Fitting a minibinder to the acetylase RimI

The site on RimI, a ribosomal protein S18 acetylase from Flavobacteriales, posed a problem of mixed chemistry. Aromatic side chains, charges and exposed backbone groups lay close together, so a binder had to cover greasy surface while finding partners for the polar groups it cut off from water. All structures and binding outcomes here were computed, not measured.

Target sequence: MNIRPYKKKDHAACMGIIKSNTPEFFAMDEVPLFEEWLIAQEKGLLAHDVSEKEYYFVLEEDDNVLGCAGYLLVKNSNEIFLSWGMVNRKFQKLGYGKKLLEYRFKSISQNYPDKKIALATTQDIAPFFEKYGFKTTNIKPKFYSESLDRYEMEK

Starting binder, 72 residues: MVFSERGGIPADRLLFEFRKEWKDENGTTYVVTIYVFRNSDGSITVEIIILIRDDPNSLDWEIFKFVIEIPQ

Co-folded model of the target and the binder:
């Protein structure tokens, strides 16, 4: 198992990952938004105009990309935002989400040791992040779809 | 458990976030997302993302993105 920077060659695999989780865990309209994020990363551009820096990584095992996750820093923000973290639907419960989160914590502690960390997820996933000290700061019911609430969390 | 995180921007710079989805009689789906950010100089950035899908069973979308800067 290896975690490394995202490269253009990973595009198809990462699109497969989000599609494997859609519509059950991502709304259908999030798929094209994720592809815009990936294209920006491939071109060395910022996906968000307000960003200062953006990072994206893939988790691979036996030359298969099974997960991906990143983070960004907004200009003049005291918070790092965890971004587009996901694991292939068929490979859930193997600790890959934990490995992606811990890798990013190490990267953030090295690059931005004094920044807070924030994220957005859904109701069924929020308990996973609570184990790492995240607390829910806002809930928007049915924000993504009829079955997908937006949970904003910070630590 | 499924591991998932969305895209987005930290709350300390985000004043407002809005999303609305609707369909017309031809089955075309529209999604509008609006982000409003406060910049450190007091100016406001508005990002508008419009997604249009003519085929209700497709994952292929037309994407239109607009960025509006409002000085202080």
């Amino acid at each position: 198992m290896n975690i490394r920077p995202y490269k253009k060659k990973d595009h198809a695999a990462c699109m497969g990952i989000i599609k494997s989780n859609t519509p059950e865990f991502f709304a259908m309209d999030e798929v094209p938004l994720f592809e815009e994020w990936l294209i920006a990363q491939e071109k060395g551009l910022l996906a968000h105009d307000v960003s200062e820096k953006e990072y994206y990584f893939v988790l691979e095992e036996d030359d298969n990309v099974l997960g991906c996750a990143g983070y960004l820093l907004v200009k003049n923000s005291n918070e790092i935002f965890l971004s587009w973290g996901m694991v292939n639907r068929k490979f859930q419960k193997l600790g890959y989400g934990k490995k992606l989160l811990e890798y990013r914590f190490k990267s953030i502690s090295q690059n931005y040791p004094d920044k807070k960390i924030a994220l957005a997820t859904t109701q069924d996933i929020a308990p996973f992040f609570e184990k790492y000290g995240f607390k829910t700061t806002n809930i928007k019911p049915k924000f993504y779809s009829e079955s997908l609430d937006r949970y904003e969390m910070e630590k | 458990m499924v591991f998932s995180e969305r895209g987005g921007i930290p709350a300390d710079r985000l004043l407002f976030e809005f999303r609305k989805e609707w369909k017309d009689e031809n089955g075309t789906t529209y999604v509008v997302t609006i982000y409003v950010f406060r910049n450190s100089d007091g100016s406001i950035t508005v990002e508008i993302i419009i997604l249009i899908r003519d085929d209700p069973n497709s994952l292929d979308w037309e994407i239109f993105k607009f960025v509006i800067e409002i000085p202080q």

The binder's N-terminal loop ran through the site, and its four strands lay against the neighboring surface. Each variant was made from, and compared with, the best design so far, called the template.

The first variant put lysine in place of Arg6 and leucine in place of Gly7. Arg6 had formed a salt bridge with target Glu30 beside Phe26 and Tyr144, while Gly7 only grazed the target. Following these replacements, the complex showed improved predicted binding, and the variant became the template. The binder shifted, Lys6 kept the salt bridge, and Leu7 met target His48 and Trp84. Leucine may have filled empty space, though either replacement could have helped.

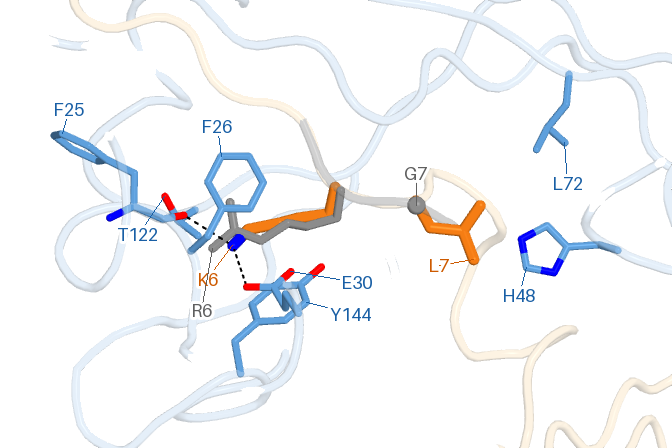
Lysine for Arg6 and leucine for Gly7 near target Glu30 and His48, with old side chains gray, new ones orange and target residues blue. Each close-up shows one of several predicted models, with close polar atoms joined by dashes; the text goes by what most predictions agree on, which may be fewer bonds.

Next came aspartate in place of Val2, leucine in place of Tyr35 and phenylalanine in place of Leu51. On the target, Val2 had touched Phe25, Gln92 and Ile125; Tyr35 had reached Glu36 and His48; and Leu51 had met Glu36 and Ile39. The predicted consequence was weakened binding. No reliable arrangement emerged, but a charge in valine's largely nonpolar niche was one plausible cost.

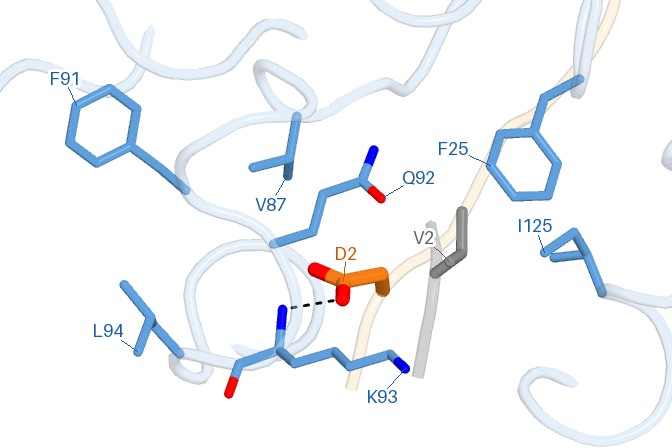
Aspartate for Val2, near target Phe25, Gln92 and Ile125.

Isoleucine in place of Lys6 was paired with valine in place of Trp61. Besides its salt bridge, Lys6 had hydrogen-bonded to the backbone of target Phe25, while Trp61 had rested on target Ile39. The computed verdict was greatly worsened binding. The complex could not be modelled reliably, though isoleucine's side chain could supply neither polar interaction.

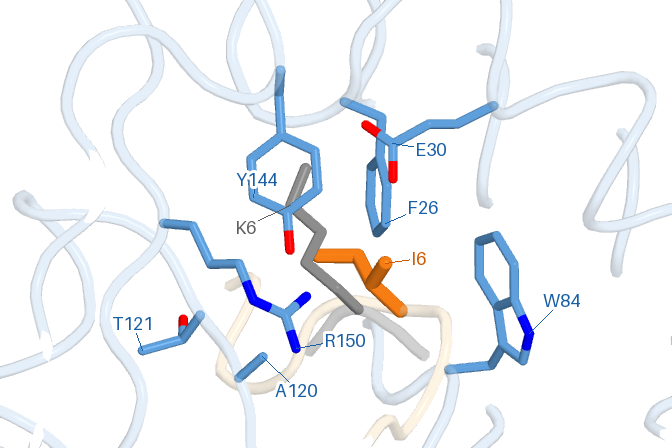
Isoleucine for Lys6, near target Phe26, Glu30 and Trp84.

Another variant had alanine in place of Lys6, the partner of target Glu30, and threonine in place of Leu59, which had touched target His11. It was worth a look because it impaired predicted binding. The binder's position was uncertain, but alanine lacked both lysine's reach and its charge.

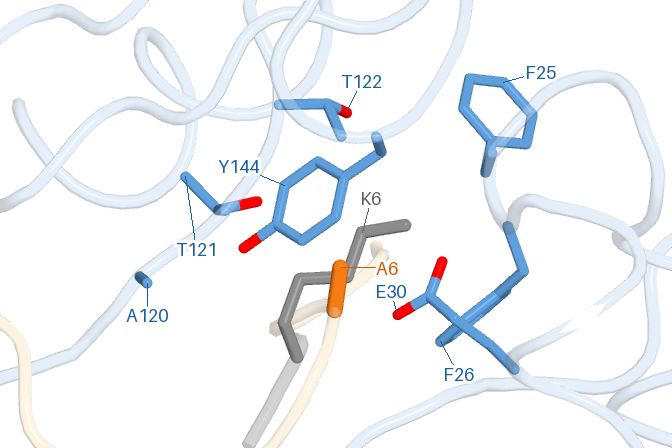
Alanine for Lys6, near target Phe25, Glu30 and Tyr144.

Leucine in place of Lys6 came with phenylalanine in place of Leu51, changing residues that had faced target Glu30 and Glu36, respectively. Our model suggested that the pair hindered recognition of the target. Again there was no dependable structure, though hydrocarbon alone may have been a poor substitute for lysine.

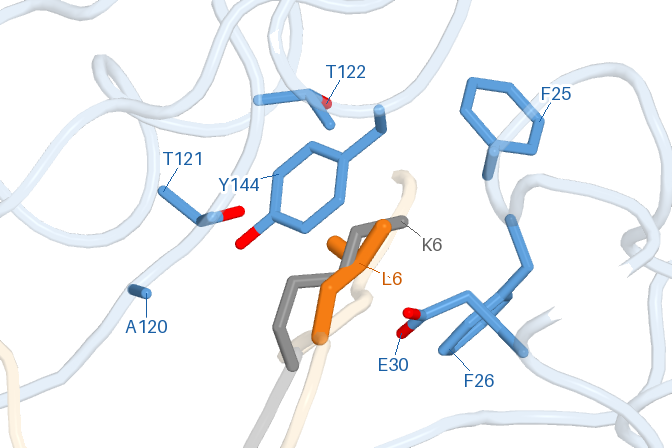
Leucine for Lys6, near target Phe26, Glu30 and Tyr144.

Glutamine then went in place of Glu17, which had brushed target Leu33, and lysine in place of Glu69, which had sat near target Asp49. For predicted binding, this was beneficial, and both were carried forward. The binder shifted: Gln17 lay against target Phe143, and binder Arg13 paired with target Asp49. Lys69 found no lasting partner, so any contribution from it probably came from relieving repulsion.

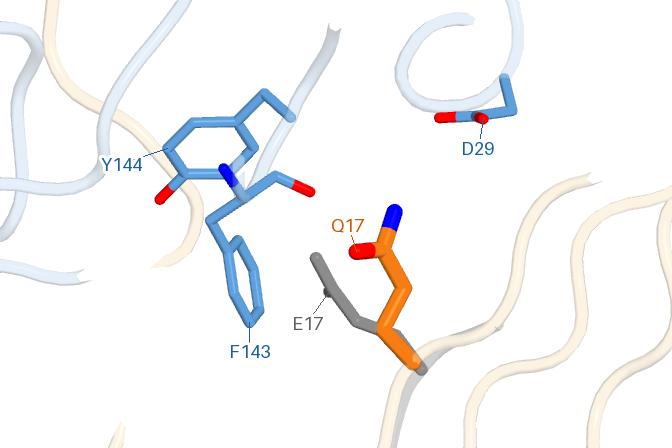
Glutamine for Glu17, near target Asp29 and Phe143, with the old binder overlaid on the new pose.

The next variant carried glutamine in place of Met1, methionine in place of Val31 and tyrosine in place of Glu47. Met1 and Val31 had made little or no contact, while Glu47 had lain near target Glu36. Following these replacements, the modelled complex showed improved binding, giving a new template. Gln1 touched target Phe128, Met31 grazed target Asp29, and Tyr47 covered target Leu33. Trading repulsion for packing at position 47 was a plausible cause, though never tested alone.

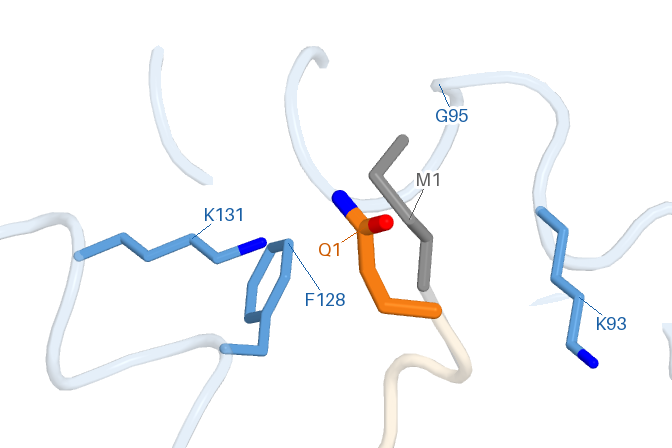
Glutamine for Met1, near target Lys93 and Phe128.

Isoleucine in place of Lys6 returned, with phenylalanine in place of Leu14. The old residues had engaged target Glu30 and Phe143, respectively. The consequence was much weaker predicted binding. Phe14 kept leucine's contact, while Ile6 still touched target Phe26 and Tyr144 but lost the salt bridge and the bond to target Phe25. Those polar losses were the likelier cause.

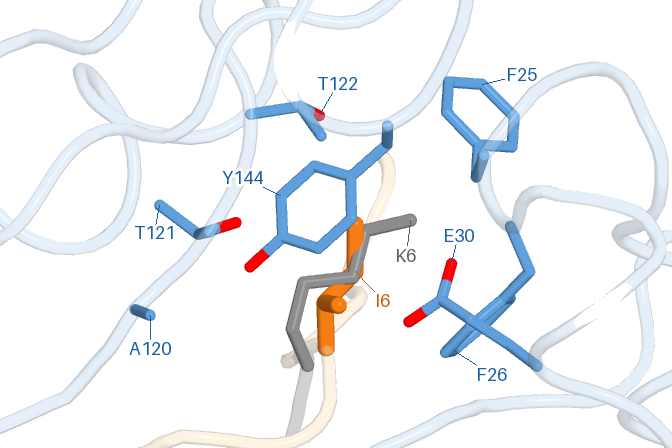
Isoleucine for Lys6, near target Phe25, Glu30 and Tyr144.

Arginine in place of Ser4 accompanied proline in place of Leu7. Ser4 had contacted target Phe26 and Thr121, and Leu7 target His48 and Trp84. The verdict on predicted binding was far worse, and no trustworthy placement emerged. Arginine may have crowded the site, or proline may have bent the loop.

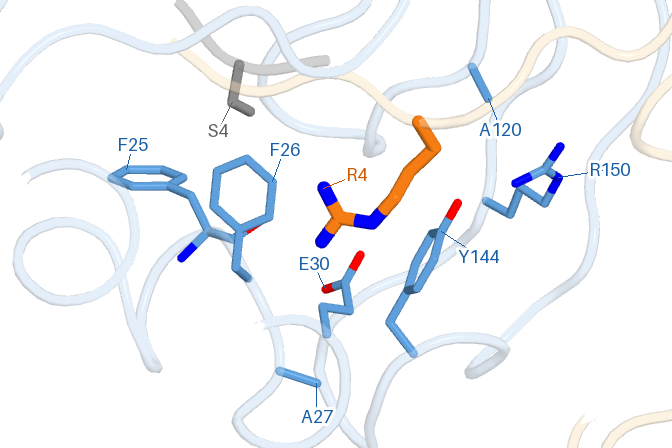
Arginine for Ser4, near target Phe26 and Glu30, with the variant overlaid on the earlier design's pose.

Methionine went in place of Gln1, which had touched target Phe128, and lysine in place of Leu51, which now lay on target Met28 and Asp29. This pair was worth a look because it hardly moved predicted binding, and the template stayed. Met1 kept glutamine's contact, while Lys51 only skimmed target Met28. New packing by binder Leu59 and Trp61 may have compensated.

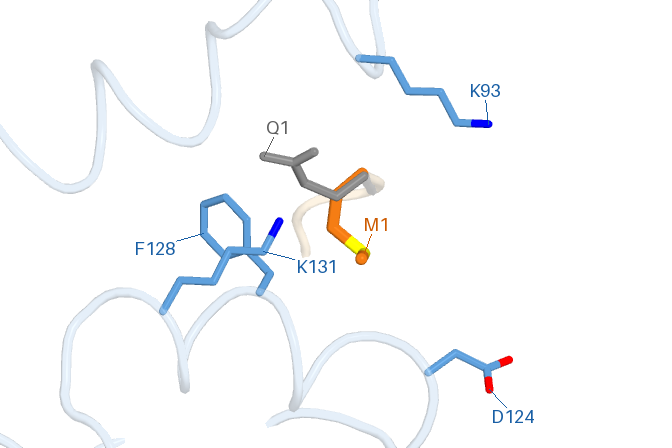
Methionine for Gln1, near target Phe128 and Lys131.

Methionine in place of Gln1 was then combined with arginine in place of Lys6, at the contacts with target Phe128 and Glu30. Our model suggested that this severely hindered recognition. Arg6 kept lysine's interactions except packing against target Thr121, so the contacts hardly explained the size of the drop. Since Met1 had just been tolerated, suspicion fell on arginine's broader tip.

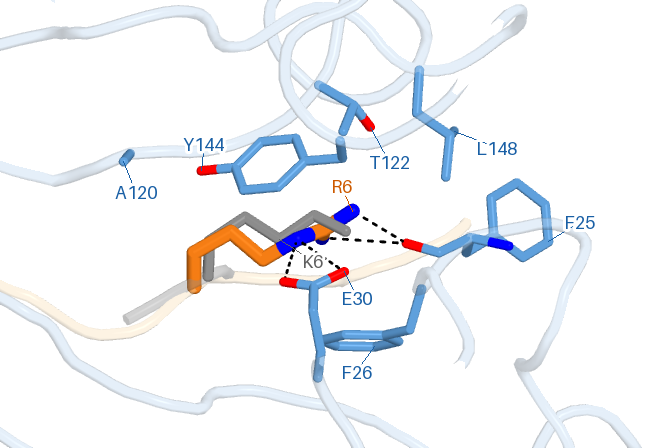
Arginine for Lys6, near target Phe26, Glu30 and Tyr144.

Next were tyrosine in place of Gln1, aspartate in place of Glu5 and glutamate in place of Lys6. Gln1 had touched target Phe128, while Glu5 and Lys6 had bridged to target Arg104 and Glu30. For computed binding, the combination was very harmful. Tyr1 added contact with target Lys131, and the shorter Asp5 kept its bridge but lost target Ser83 and Phe129. Glu6 faced target Glu30, probably turning attraction into repulsion.

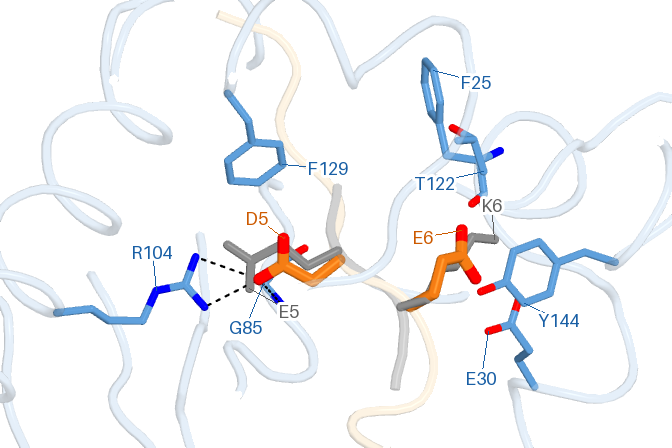
Glutamate for Lys6 and aspartate for Glu5, near target Glu30 and Arg104.

Tyrosine in place of Leu7 and phenylalanine in place of Ile9 changed residues that had both leaned on target His48. Following these replacements, the complex showed impaired predicted binding. Tyr7 kept leucine's partners and added target Trp37 and Arg150, while Phe9 left target His48 for Arg150. The rings may have been too bulky, though the contacts gave no clear explanation.

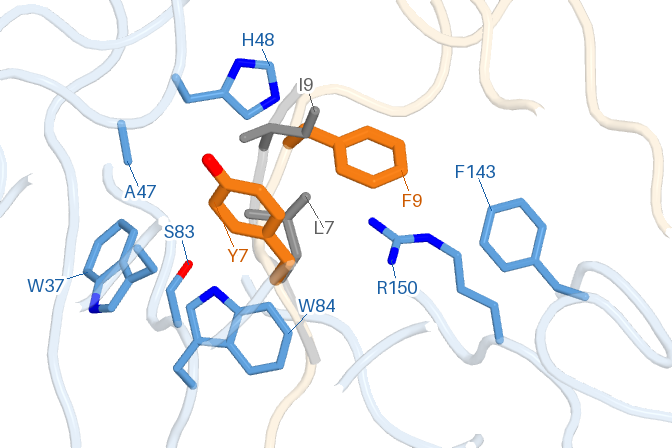
Tyrosine for Leu7 and phenylalanine for Ile9, near target His48, Trp84 and Arg150.

Glutamine went in place of Ala11, which had grazed target Glu152, and phenylalanine in place of Leu51, which had covered target Met28 and Asp29. The predicted consequence was roughly preserved binding, and neither was kept. Gln11 reached target Asn138 and Glu152, and Phe51 added target Pro32. Extra contact evidently did not guarantee a gain.

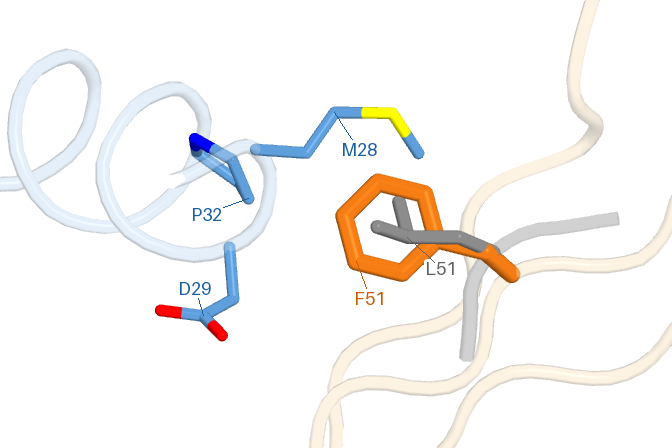
Phenylalanine for Leu51, near target Met28, Asp29 and Pro32.

Another variant had arginine in place of Asn39, alanine in place of Ile49 and arginine in place of Lys65. Asn39 had brushed target Asp49; Ile49 had covered target Asp29, Pro32 and Leu33; and Lys65 had paired with target Glu36. The computed verdict was worsened binding. Arg39 bridged to target Asp49 and Arg65 to target Glu35 and Glu36, but Ala49 lost contact. The added salt bridges may not have repaid the lost packing.

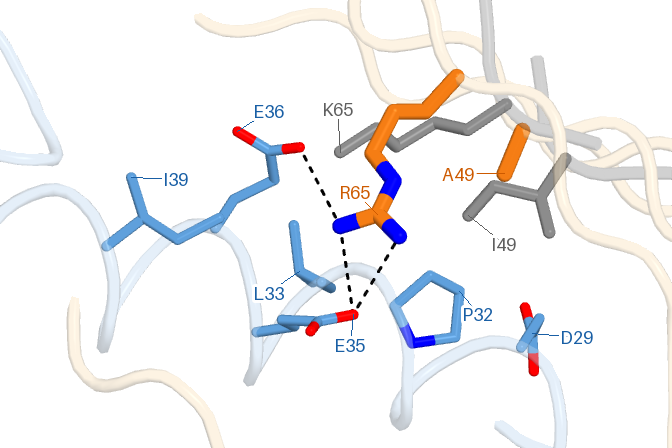
Arginine for Lys65 and alanine for Ile49, near target Pro32, Leu33 and Glu36.

Leucine was placed at both Glu5 and Pro10. Glu5 had bonded to target Arg104 and the backbone of Ser83 and Gly85, while Pro10 had nestled against target Val50, Val74 and Phe81. The pair was worth a look because it sharply impaired predicted binding. Leu5 found neighbors including target Leu82 and Leu119, and Leu10 moved to target His48. Losing glutamate's polar bonds or proline's stiffness could have unsettled the loop.

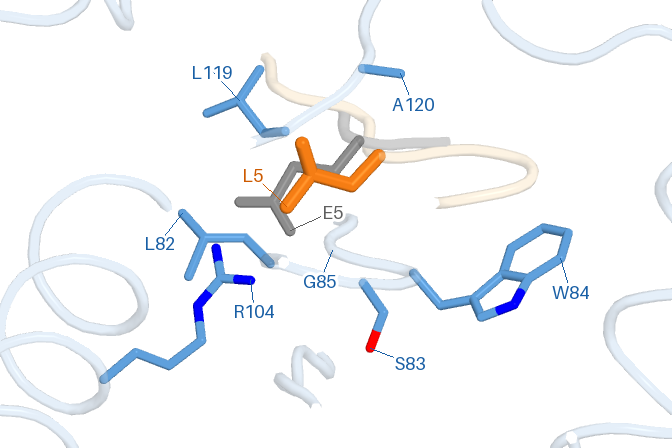
Leucine for Glu5, near target Ser83, Gly85 and Arg104.

Arginine then stood in place of both Lys6, which had paired with target Glu30, and Leu7, which had touched target His48 and Trp84. Our model suggested that this greatly hindered recognition. Those contacts survived, and Arg7 even hydrogen-bonded to target His48, leaving the drop largely unexplained. Arg6 again missed target Thr121, perhaps reflecting a poorer fit.

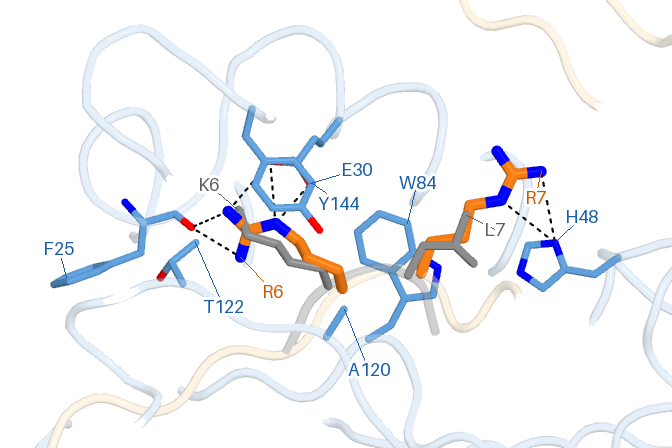
Arginine for Lys6 and Leu7, near target Glu30, His48 and Trp84.

Isoleucine in place of Val2 came with arginine in place of Lys6; both old residues had contacted target Phe25. For predicted binding, the pair was harmful. Ile2 exchanged target Gln92 for Lys93, and Arg6 once more lacked the contact with target Thr121. The recurrence suggested that position 6 needed lysine's shape as well as its charge.

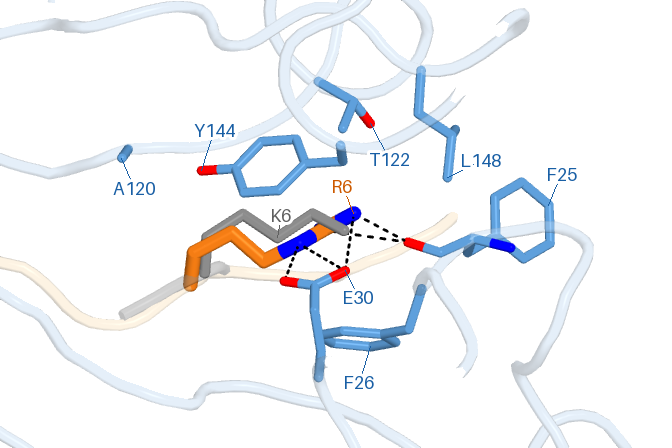
Arginine for Lys6, near target Phe25, Glu30 and Ala120.

Tryptophan in place of Arg53 and threonine in place of Val67 changed residues with no persistent target contact. Following these replacements, the complex showed greatly improved predicted binding, and both were kept. Trp53 settled on target Met28 and binder Leu51 gained target Pro32, while Thr67 remained unengaged. A broad ring against methionine was the likelier explanation, though the replacements were not separated.

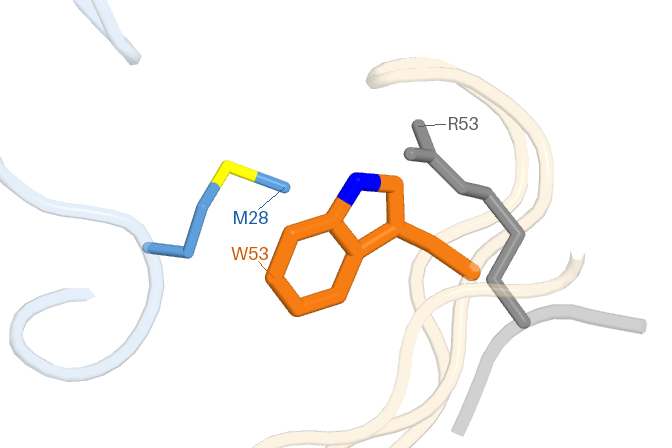
Tryptophan for Arg53, near target Met28.

That variant was the best overall, with predicted binding far better than the starting design's. It carried Gln1, Lys6, Leu7, Gln17, Met31, Tyr47, Trp53, Thr67 and Lys69.

Final sequence: QVFSEKLGIPADRLLFQFRKEWKDENGTTYMVTIYVFRNSDGSITVYIIILIWDDPNSLDWEIFKFTIKIPQ

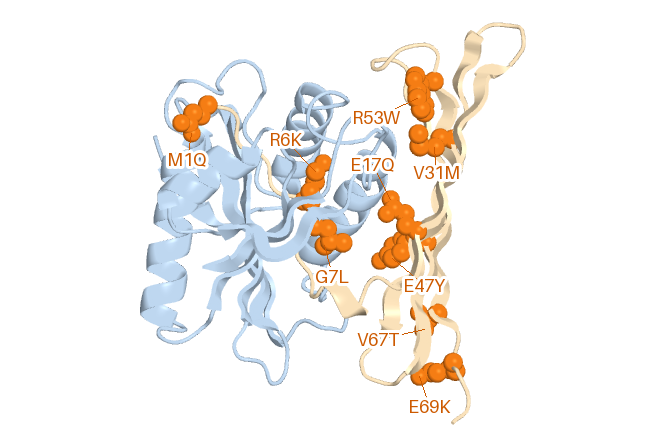
The final complex, with the target pale blue, the binder pale orange and side chains that differ from the start as orange spheres.

The predictions favored a closely fitted N-terminal loop. Its clearest preference was lysine at position 6, reaching past target Phe26 and Tyr144 to Glu30 and the Phe25 backbone. Every variant that replaced this lysine, whether with a nonpolar residue, an acid or arginine, fared worse, although each carried other changes. Around it, the favored designs kept Val2 and Phe3 against nonpolar surface, a small Ser4, Glu5 paired with target Arg104, aliphatic Leu7 and Ile9 beside target His48, and Pro10.

On the strands, the predictions favored nonpolar or aromatic side chains at binder positions 47, 49 and 53, covering target Leu33, Pro32 and Met28. Position 51, like position 1, appeared more forgiving. They argued against placing acids beside target Glu30, Glu36 or Asp49, crowding the loop with bulkier side chains, and giving up packing for extra salt bridges.